Fitting a nanobody to ribosomal protein bS16

A binder at this largely helical site on small ribosomal subunit protein bS16 faces a chemical problem: it must cover nonpolar side chains while giving the polar groups among them either a partner or access to water. Here a nanobody is varied against that surface. Every structure and binding effect described comes from computation, not measurement.

Target sequence: MVTIRLARHGAKKRPFYQVVVADSRNARNGRFIERVGFFNPIASEKEEGTRLDLDRIAHWVGQGATISDRVAALIKEVNKAA

Starting nanobody: QVQLVETGGGLVQPGGSLRLSCAASGFTFSNYNMGWARQVPGKGLEWVSYIIISGVDIYQSSVKGRFTISRDNAKSTVYLQMNSLKPEDTAVYYCARVANYEEREYGFYGMDYWGQGTQVTVSS

The two are predicted to dock like this:
């Protein structure tokens, strides 16, 4: 099963997430197929807090990938920021 | 058998709006992700939008903020609301069903069944 989910990075008190495509059958620490964005929950007003490569996300959805609830929320936020 | 029928295309001035509809039959509509693609003159085929069975909508960057995909499972229908249309949106628009997880490598962006398309022309 392939899923698009958040992968935690950054320091213990400075969280930063990559948005990754991962196969759950091979989901060992840090293993993933592709990075398709990022989410910085502590981004300042002047920093880009969320970036999604929607073309790559669409490609993986077309291959049967699922989208985690957290990534779904990010997609909805990006849609609003039009 | 799977059928997808698009309606709502036409000629519209730049800045105008159109609403496309896609009536689906021959499969359990609520079990499938659905999408729109377009054939752009001189540029070929490109994906436009997906709507996932969970309700998540995804857009190509050039249409994000202007187009809205939606679905009505009770009517087995997908919609594409197109606002702020530009001449570069001129294309034949296709409704498509997205293949299920176990149907691996399908043609364009996982789209396995396509409608016949509806022409959208944005021109003064």
């Amino acid at each position: 099963m392939v899923t698009i989910r958040l992968a935690r990075h950054g320091a213990k008190k400075r969280p930063f997430y990559q948005v990754v495509v991962a196969d759950s059958r091979n989901a060992r620490n840090g293993r993933f197929i592709e990075r398709v964005g990022f989410f910085n929950p502590i981004a300042s007003e002047k920093e880009e807090g969320t970036r999604l490569d929607l073309d790559r996300i669409a490609h993986w959805v077309g291959q049967g990938a699922t989208i985690s609830d957290r990534v779904a929320a990010l997609i909805k936020e990006v849609n609003k920021a039009a | 058998q799977v059928q997808l029928v698009e309606t709502g295309g036409g000629l519209v001035q730049p800045g105008g709006s159109l609403r496309l509809s896609c009536a689906a039959s021959g499969f359990t509509f609520s079990n499938y992700n659905m999408g729109w693609a377009r054939q752009v003159p001189g540029k070929g085929l490109e994906w436009v939008s997906y709507i996932i069975i969970s309700g998540v909508d995804i857009y190509q960057s050039s249409v994000k903020g202007r187009f809205t995909i939606s679905r009505d499972n009770a009517k087995s229908t997908v919609y594409l609301q197109m606002n702020s249309l530009k001449p570069e949106d001129t294309a034949v628009y296709y409704c498509a069903r997205v293949a299920n997880y176990e149907e691996r490598e399908y043609g364009f962006y996982g789209m396995d069944y396509w409608g016949q398309g509806t022409q959208v022309t944005v021109s003064s």

Numbering is sequential along each chain and follows no antibody scheme. At the start, the binder's framework W47 rests against target L54, D55 and A58, and its K64 against target L54 and V78. CDR2 meets target V61, G62, A72, I75 and N79, while CDR3 reaches target A58, H59 and G64. Each design is made from, and compared with, the best so far, called the parent sequence. Replacements are always in the binder.

1. Is the I58F and G110E variant a stronger binder? Prediction: No, it is far weaker. In the parent, CDR2's I58 lightly touches a nonpolar patch of target L54, I57, V61, I67 and I75, and CDR3's G110 grazes target G62. The variant cannot be reliably placed on the target. Both replacements add bulk, so crowding is plausible, but either could be responsible.

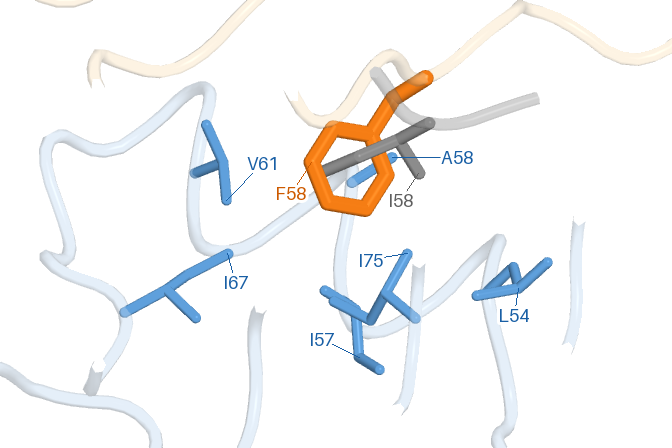
Binder I58F is shown with the old side chain gray, the new one orange, and target L54, I57, A58, V61, I67 and I75 blue. Only one of the repeated predictions is pictured each time, with dashes for its possible hydrogen bonds; some don't hold up in repeat predictions, and the text doesn't count them.

2. If we introduce I58T and Y101L, should we expect improvement? Prediction: No, expect a steep decline. Threonine brings a hydroxyl to the nonpolar patch, and leucine replaces the CDR3 ring lying against target G64. No dependable complex emerges to show which matters more.

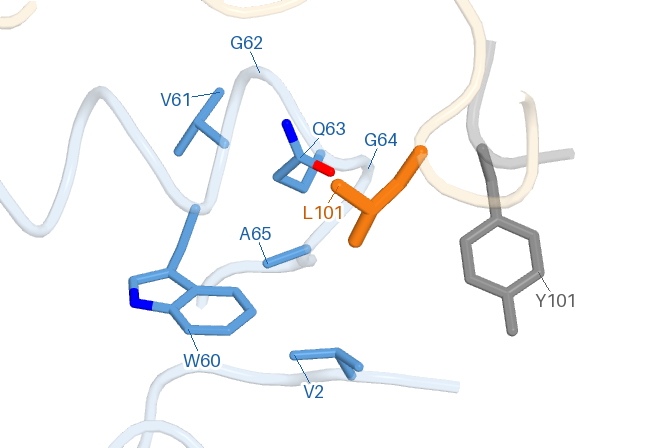
Y101L is laid onto the parent's pose beside target W60 through A65.

3. Do Y101H and Y109F reduce affinity for the target? Prediction: No, affinity seems steady. In CDR3, H101 loses the contact with target G64, while F109 leaves target A58 and H59 and only brushes G62. Neither tyrosine appears indispensable, though the parent sequence stays unchanged.

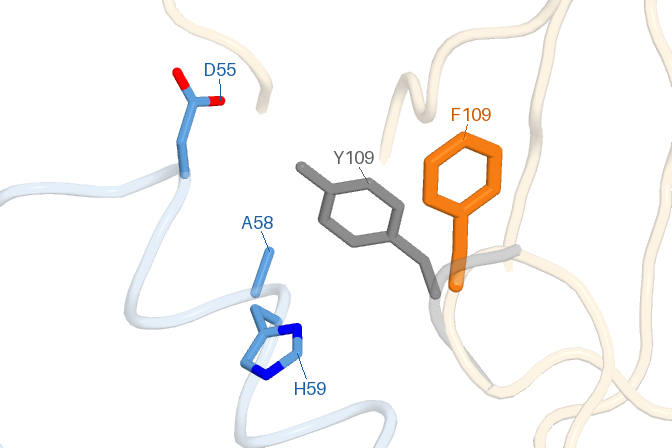
Y109F appears with target D55, A58 and H59.

4. Would ordering D57E with E105R give us a better binder? Prediction: Yes, a better one, and both replacements enter the parent sequence. In CDR2, E57 keeps the backbone hydrogen bond to target N79 but loses aspartate's side-chain bond. In CDR3, where glutamate only skims target Q63, R105 lies against it and hydrogen-bonds to the backbone of target G62. Arginine's reach and donor groups may explain the gain, although neither replacement is tested alone.

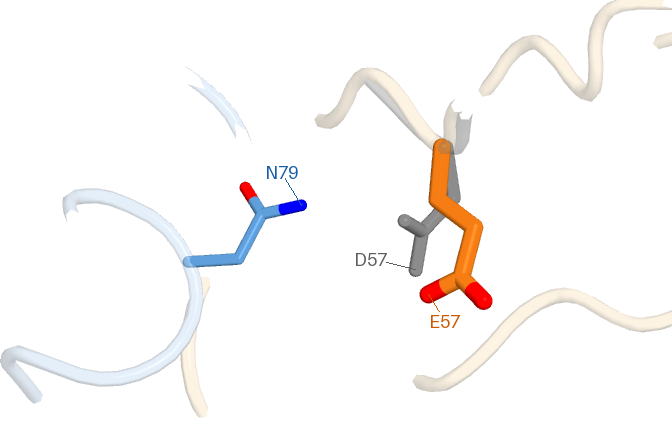
D57E is drawn beside target N79.

5. Is the R105H and G110N version better than the parent sequence? Prediction: No, it is a poorer binder. The shorter histidine loses arginine's hold on target G62 and Q63. Binder N110 meets target Q63 and hydrogen-bonds to its backbone, but binder W47 loses target L54 and D55. New contacts in one place can accompany losses elsewhere.

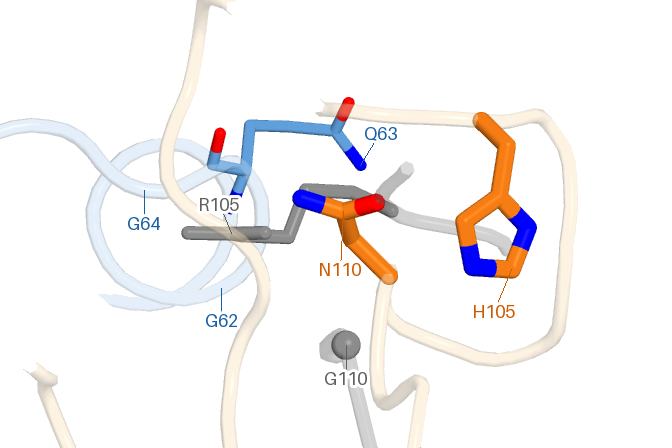
G110N and R105H are shown with target G62, Q63 and G64.

6. Is the design with N100P and Y109H a stronger binder? Prediction: No, it is weaker. In CDR3, proline brushes target Q63 and G64, where asparagine has no lasting contact. Histidine trades tyrosine's packing against target A58 and H59 for glancing contacts. The smaller, more polar ring may cover the helix less well, or proline may constrain the loop unfavorably.

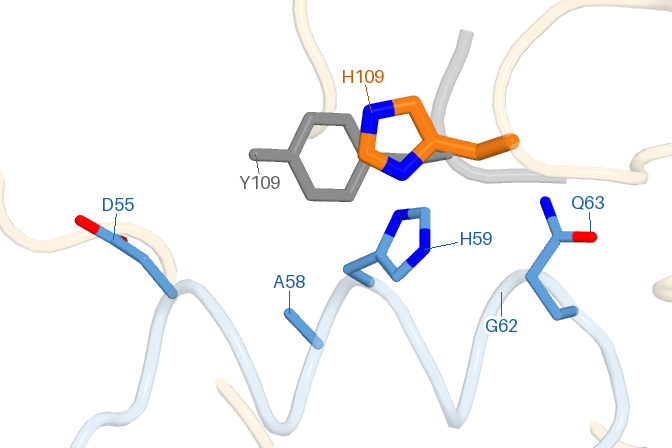
Y109H appears among target D55, A58, H59, G62 and Q63.

7. Should we expect R105H and Y109L to improve the binder? Prediction: No, expect a decline. Histidine again gives up target G62 and Q63, and leucine leaves target A58 and H59. Binder W47 also loses its hydrogen bond to target D55. Since phenylalanine is tolerated in design 3, binder position 109 may prefer a six-membered aromatic ring.

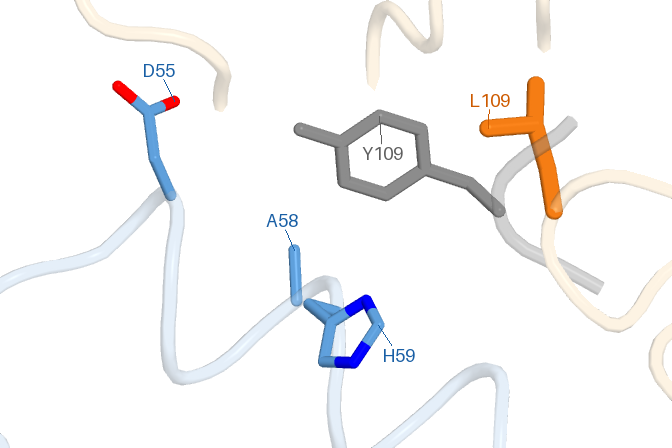
Y109L is drawn with target D55, A58 and H59.

8. Do Y59T and G110L reduce affinity? Prediction: Yes, affinity seems to decrease. CDR2's Y59 lies against target N79, which the short threonine apparently cannot reach. Leucine finds no stable partner where glycine grazes target G62. The binder shifts, and its W47 parts from target L54 and D55.

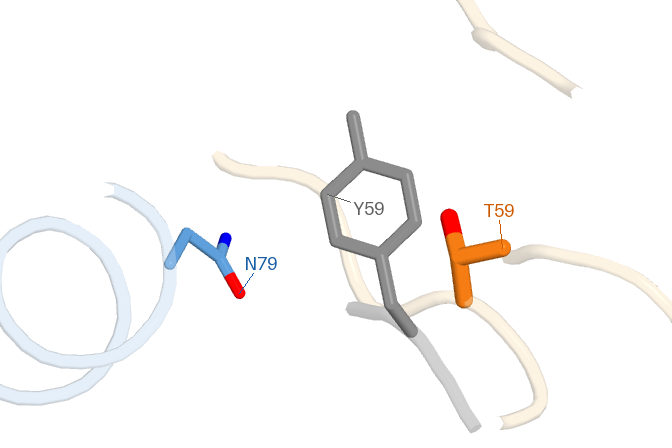
Y59T is shown near target N79.

9. Would ordering Y50V with G110N give us a better binder? Prediction: No, a worse one. CDR2's Y50 covers target A58 and V61, whereas valine only just reaches V61. Binder N110 gains a hydrogen bond to the backbone of target G62, which may be too little to repay the lost ring or the lost flexibility of glycine.

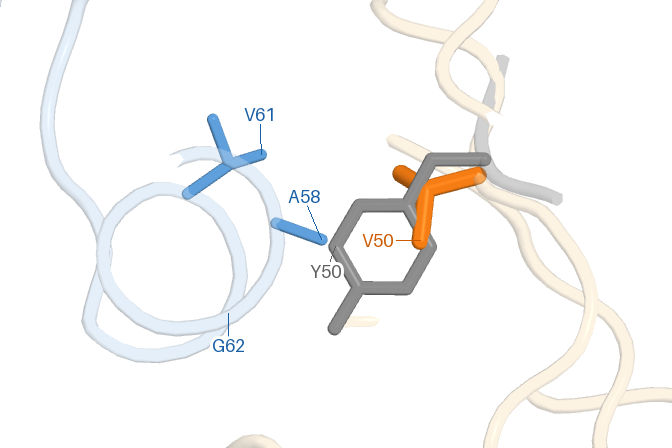
Y50V appears with target A58, V61 and G62.

10. Is the V56M and I58V version better than the parent sequence? Prediction: No, it is a much poorer binder. In the parent, CDR2's V56 sits against target I75, with binder I58 at the neighboring nonpolar patch. The variant has no trustworthy placement. Both replacements remain nonpolar, which suggests that shape matters here too.

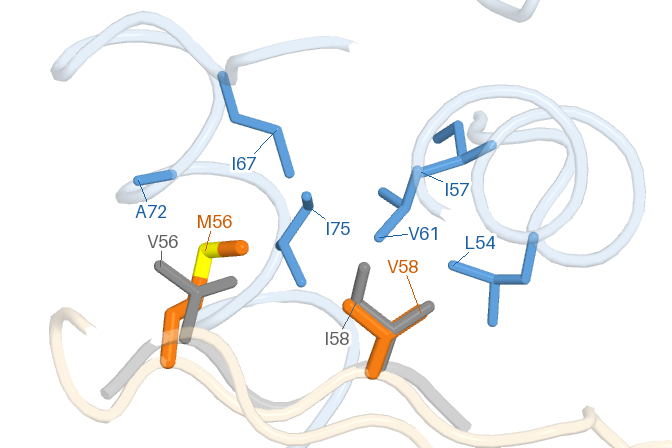
V56M and I58V are drawn with target L54, I57, V61, I67, A72 and I75.

11. Is the Y59F and Y101R variant a stronger binder? Prediction: Yes, stronger, and both replacements are carried forward. Binder F59 lies against target N79 as tyrosine does, so the hydroxyl seems unnecessary. Binder position 101 has no persistent contact in either this parent or the variant. The contacts leave the gain unexplained.

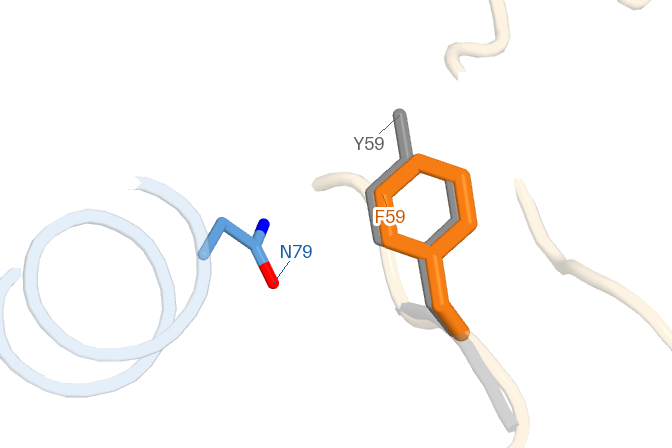
Y59F is shown beside target N79.

12. If we introduce F59I and G110Q, should we expect improvement? Prediction: No, expect a large decline. Isoleucine loses target N79, as threonine does, suggesting that this contact needs a ring. Binder Q110 meets target Q63 and forms a backbone-to-backbone hydrogen bond with target G62, but the binder moves, and its W47 and K64 both lose target L54.

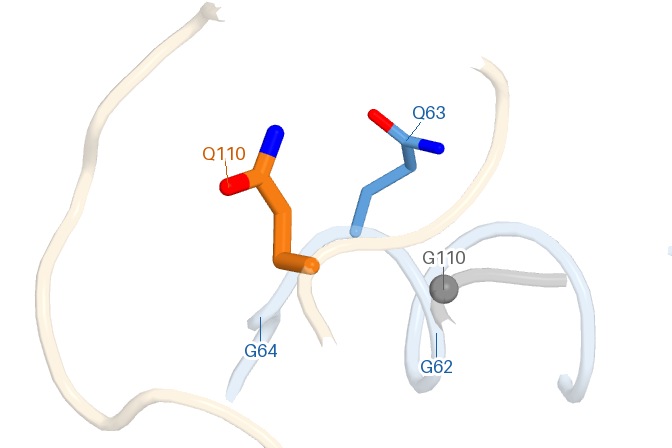
G110Q appears with target G62, Q63 and G64.

13. Do V56W and I58W reduce affinity? Prediction: Yes, affinity seems to fall sharply. The parent's V56 fits against target A72 and I75, and its I58 skims the nonpolar patch. With tryptophans there, no convincing complex forms, probably because the rings need more room than this surface offers.

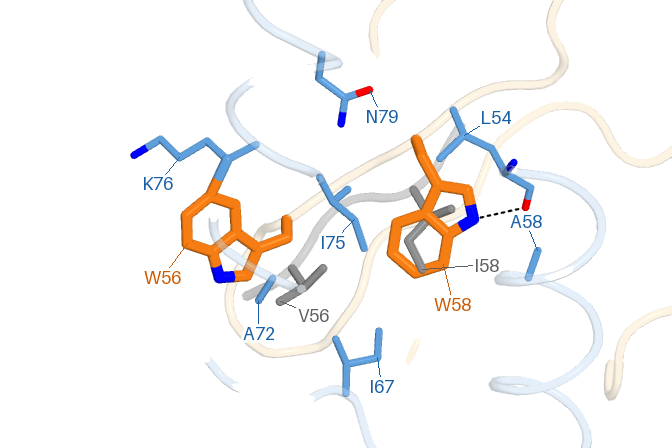
I58W and V56W are drawn among target L54, A58, I67, A72, I75, K76 and N79.

14. Would ordering I58T with R105F give us a better binder? Prediction: No, a far worse one, with no reliable placement. Phenylalanine removes the charged side chain now lying against target Q63 and G64, and threonine again offers polarity to the nonpolar patch. Every design replacing binder I58 fares very poorly, implying that its light contacts understate its importance.

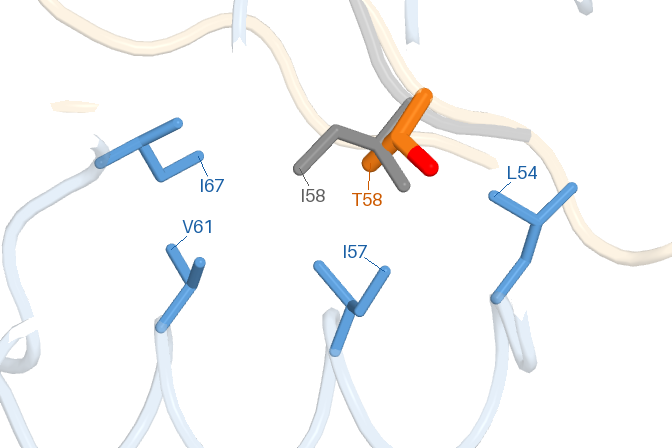
I58T is laid onto the parent's pose near target L54, I57, V61 and I67.

15. Is the G110L version better than the parent sequence? Prediction: No, it is a far poorer binder, and this time a single replacement is responsible. Glycine scarcely touches target G62, yet with leucine the binder has no dependable position. Tight space or a need for glycine's backbone freedom would fit all the replacements tried here, though neither explains the milder decline in design 8.

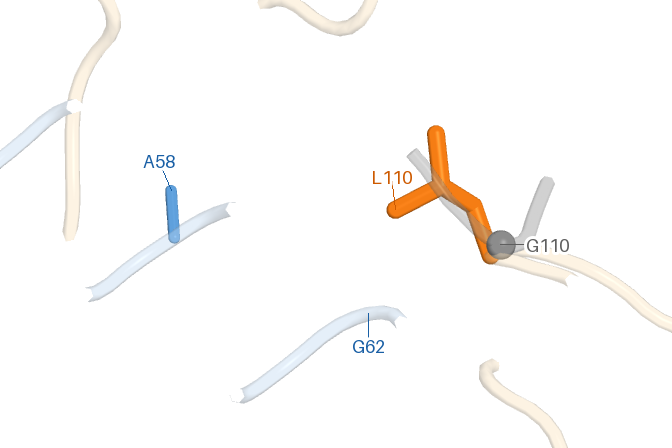
G110L is shown with target A58 and G62.

16. Is the V56L variant a stronger binder? Prediction: Yes, stronger, and it becomes the parent sequence. Leucine keeps valine's contacts with target A72 and I75 and extends to I67 and K76, although binder Y50 loses target G62. The extra carbon plausibly covers nonpolar surface that valine leaves open.

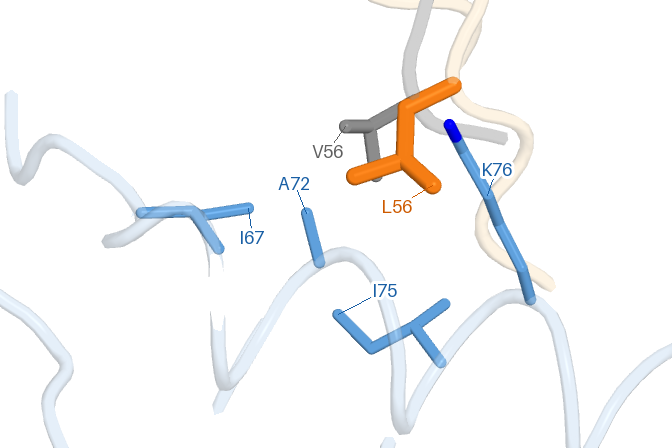
V56L appears with target I67, A72, I75 and K76.

The best design overall carries V56L, D57E, Y59F, Y101R and E105R. It is predicted to bind far better than the start, with moderate confidence in the modelled interface.

Final sequence: QVQLVETGGGLVQPGGSLRLSCAASGFTFSNYNMGWARQVPGKGLEWVSYIIISGLEIFQSSVKGRFTISRDNAKSTVYLQMNSLKPEDTAVYYCARVANREERRYGFYGMDYWGQGTQVTVSS

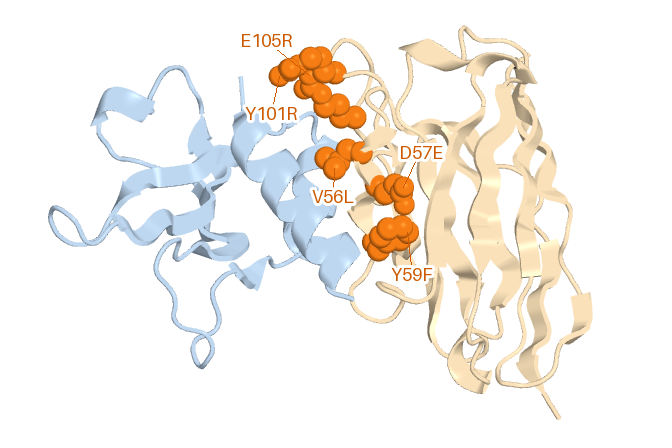
The whole final complex shows the target pale blue, the binder pale orange, and side chains that differ from the start as orange spheres.

In the binder's CDR2, the predictions favor medium-sized aliphatic side chains against the nonpolar surface: leucine at 56 and isoleucine at 58, though 58 is never varied alone. They also favor aromatic rings at 50, against target A58 and V61, and at 59, against target N79, to which the backbone of binder E57 hydrogen-bonds. Framework W47 and K64, never replaced, hold the area around target L54, and several declines coincide with their loosening.

In CDR3, the predictions favor glycine at 110, tyrosine or phenylalanine at 109, and arginine at 105, beside target Q63. Arginine at binder 101 reaches target M1 in the final model, but each arginine's benefit is seen only alongside another replacement. The changes to avoid, on these predictions, are adding a side chain at binder 110, reshaping binder I58, and trading away the rings at binder 50, 59 or 109 for smaller residues.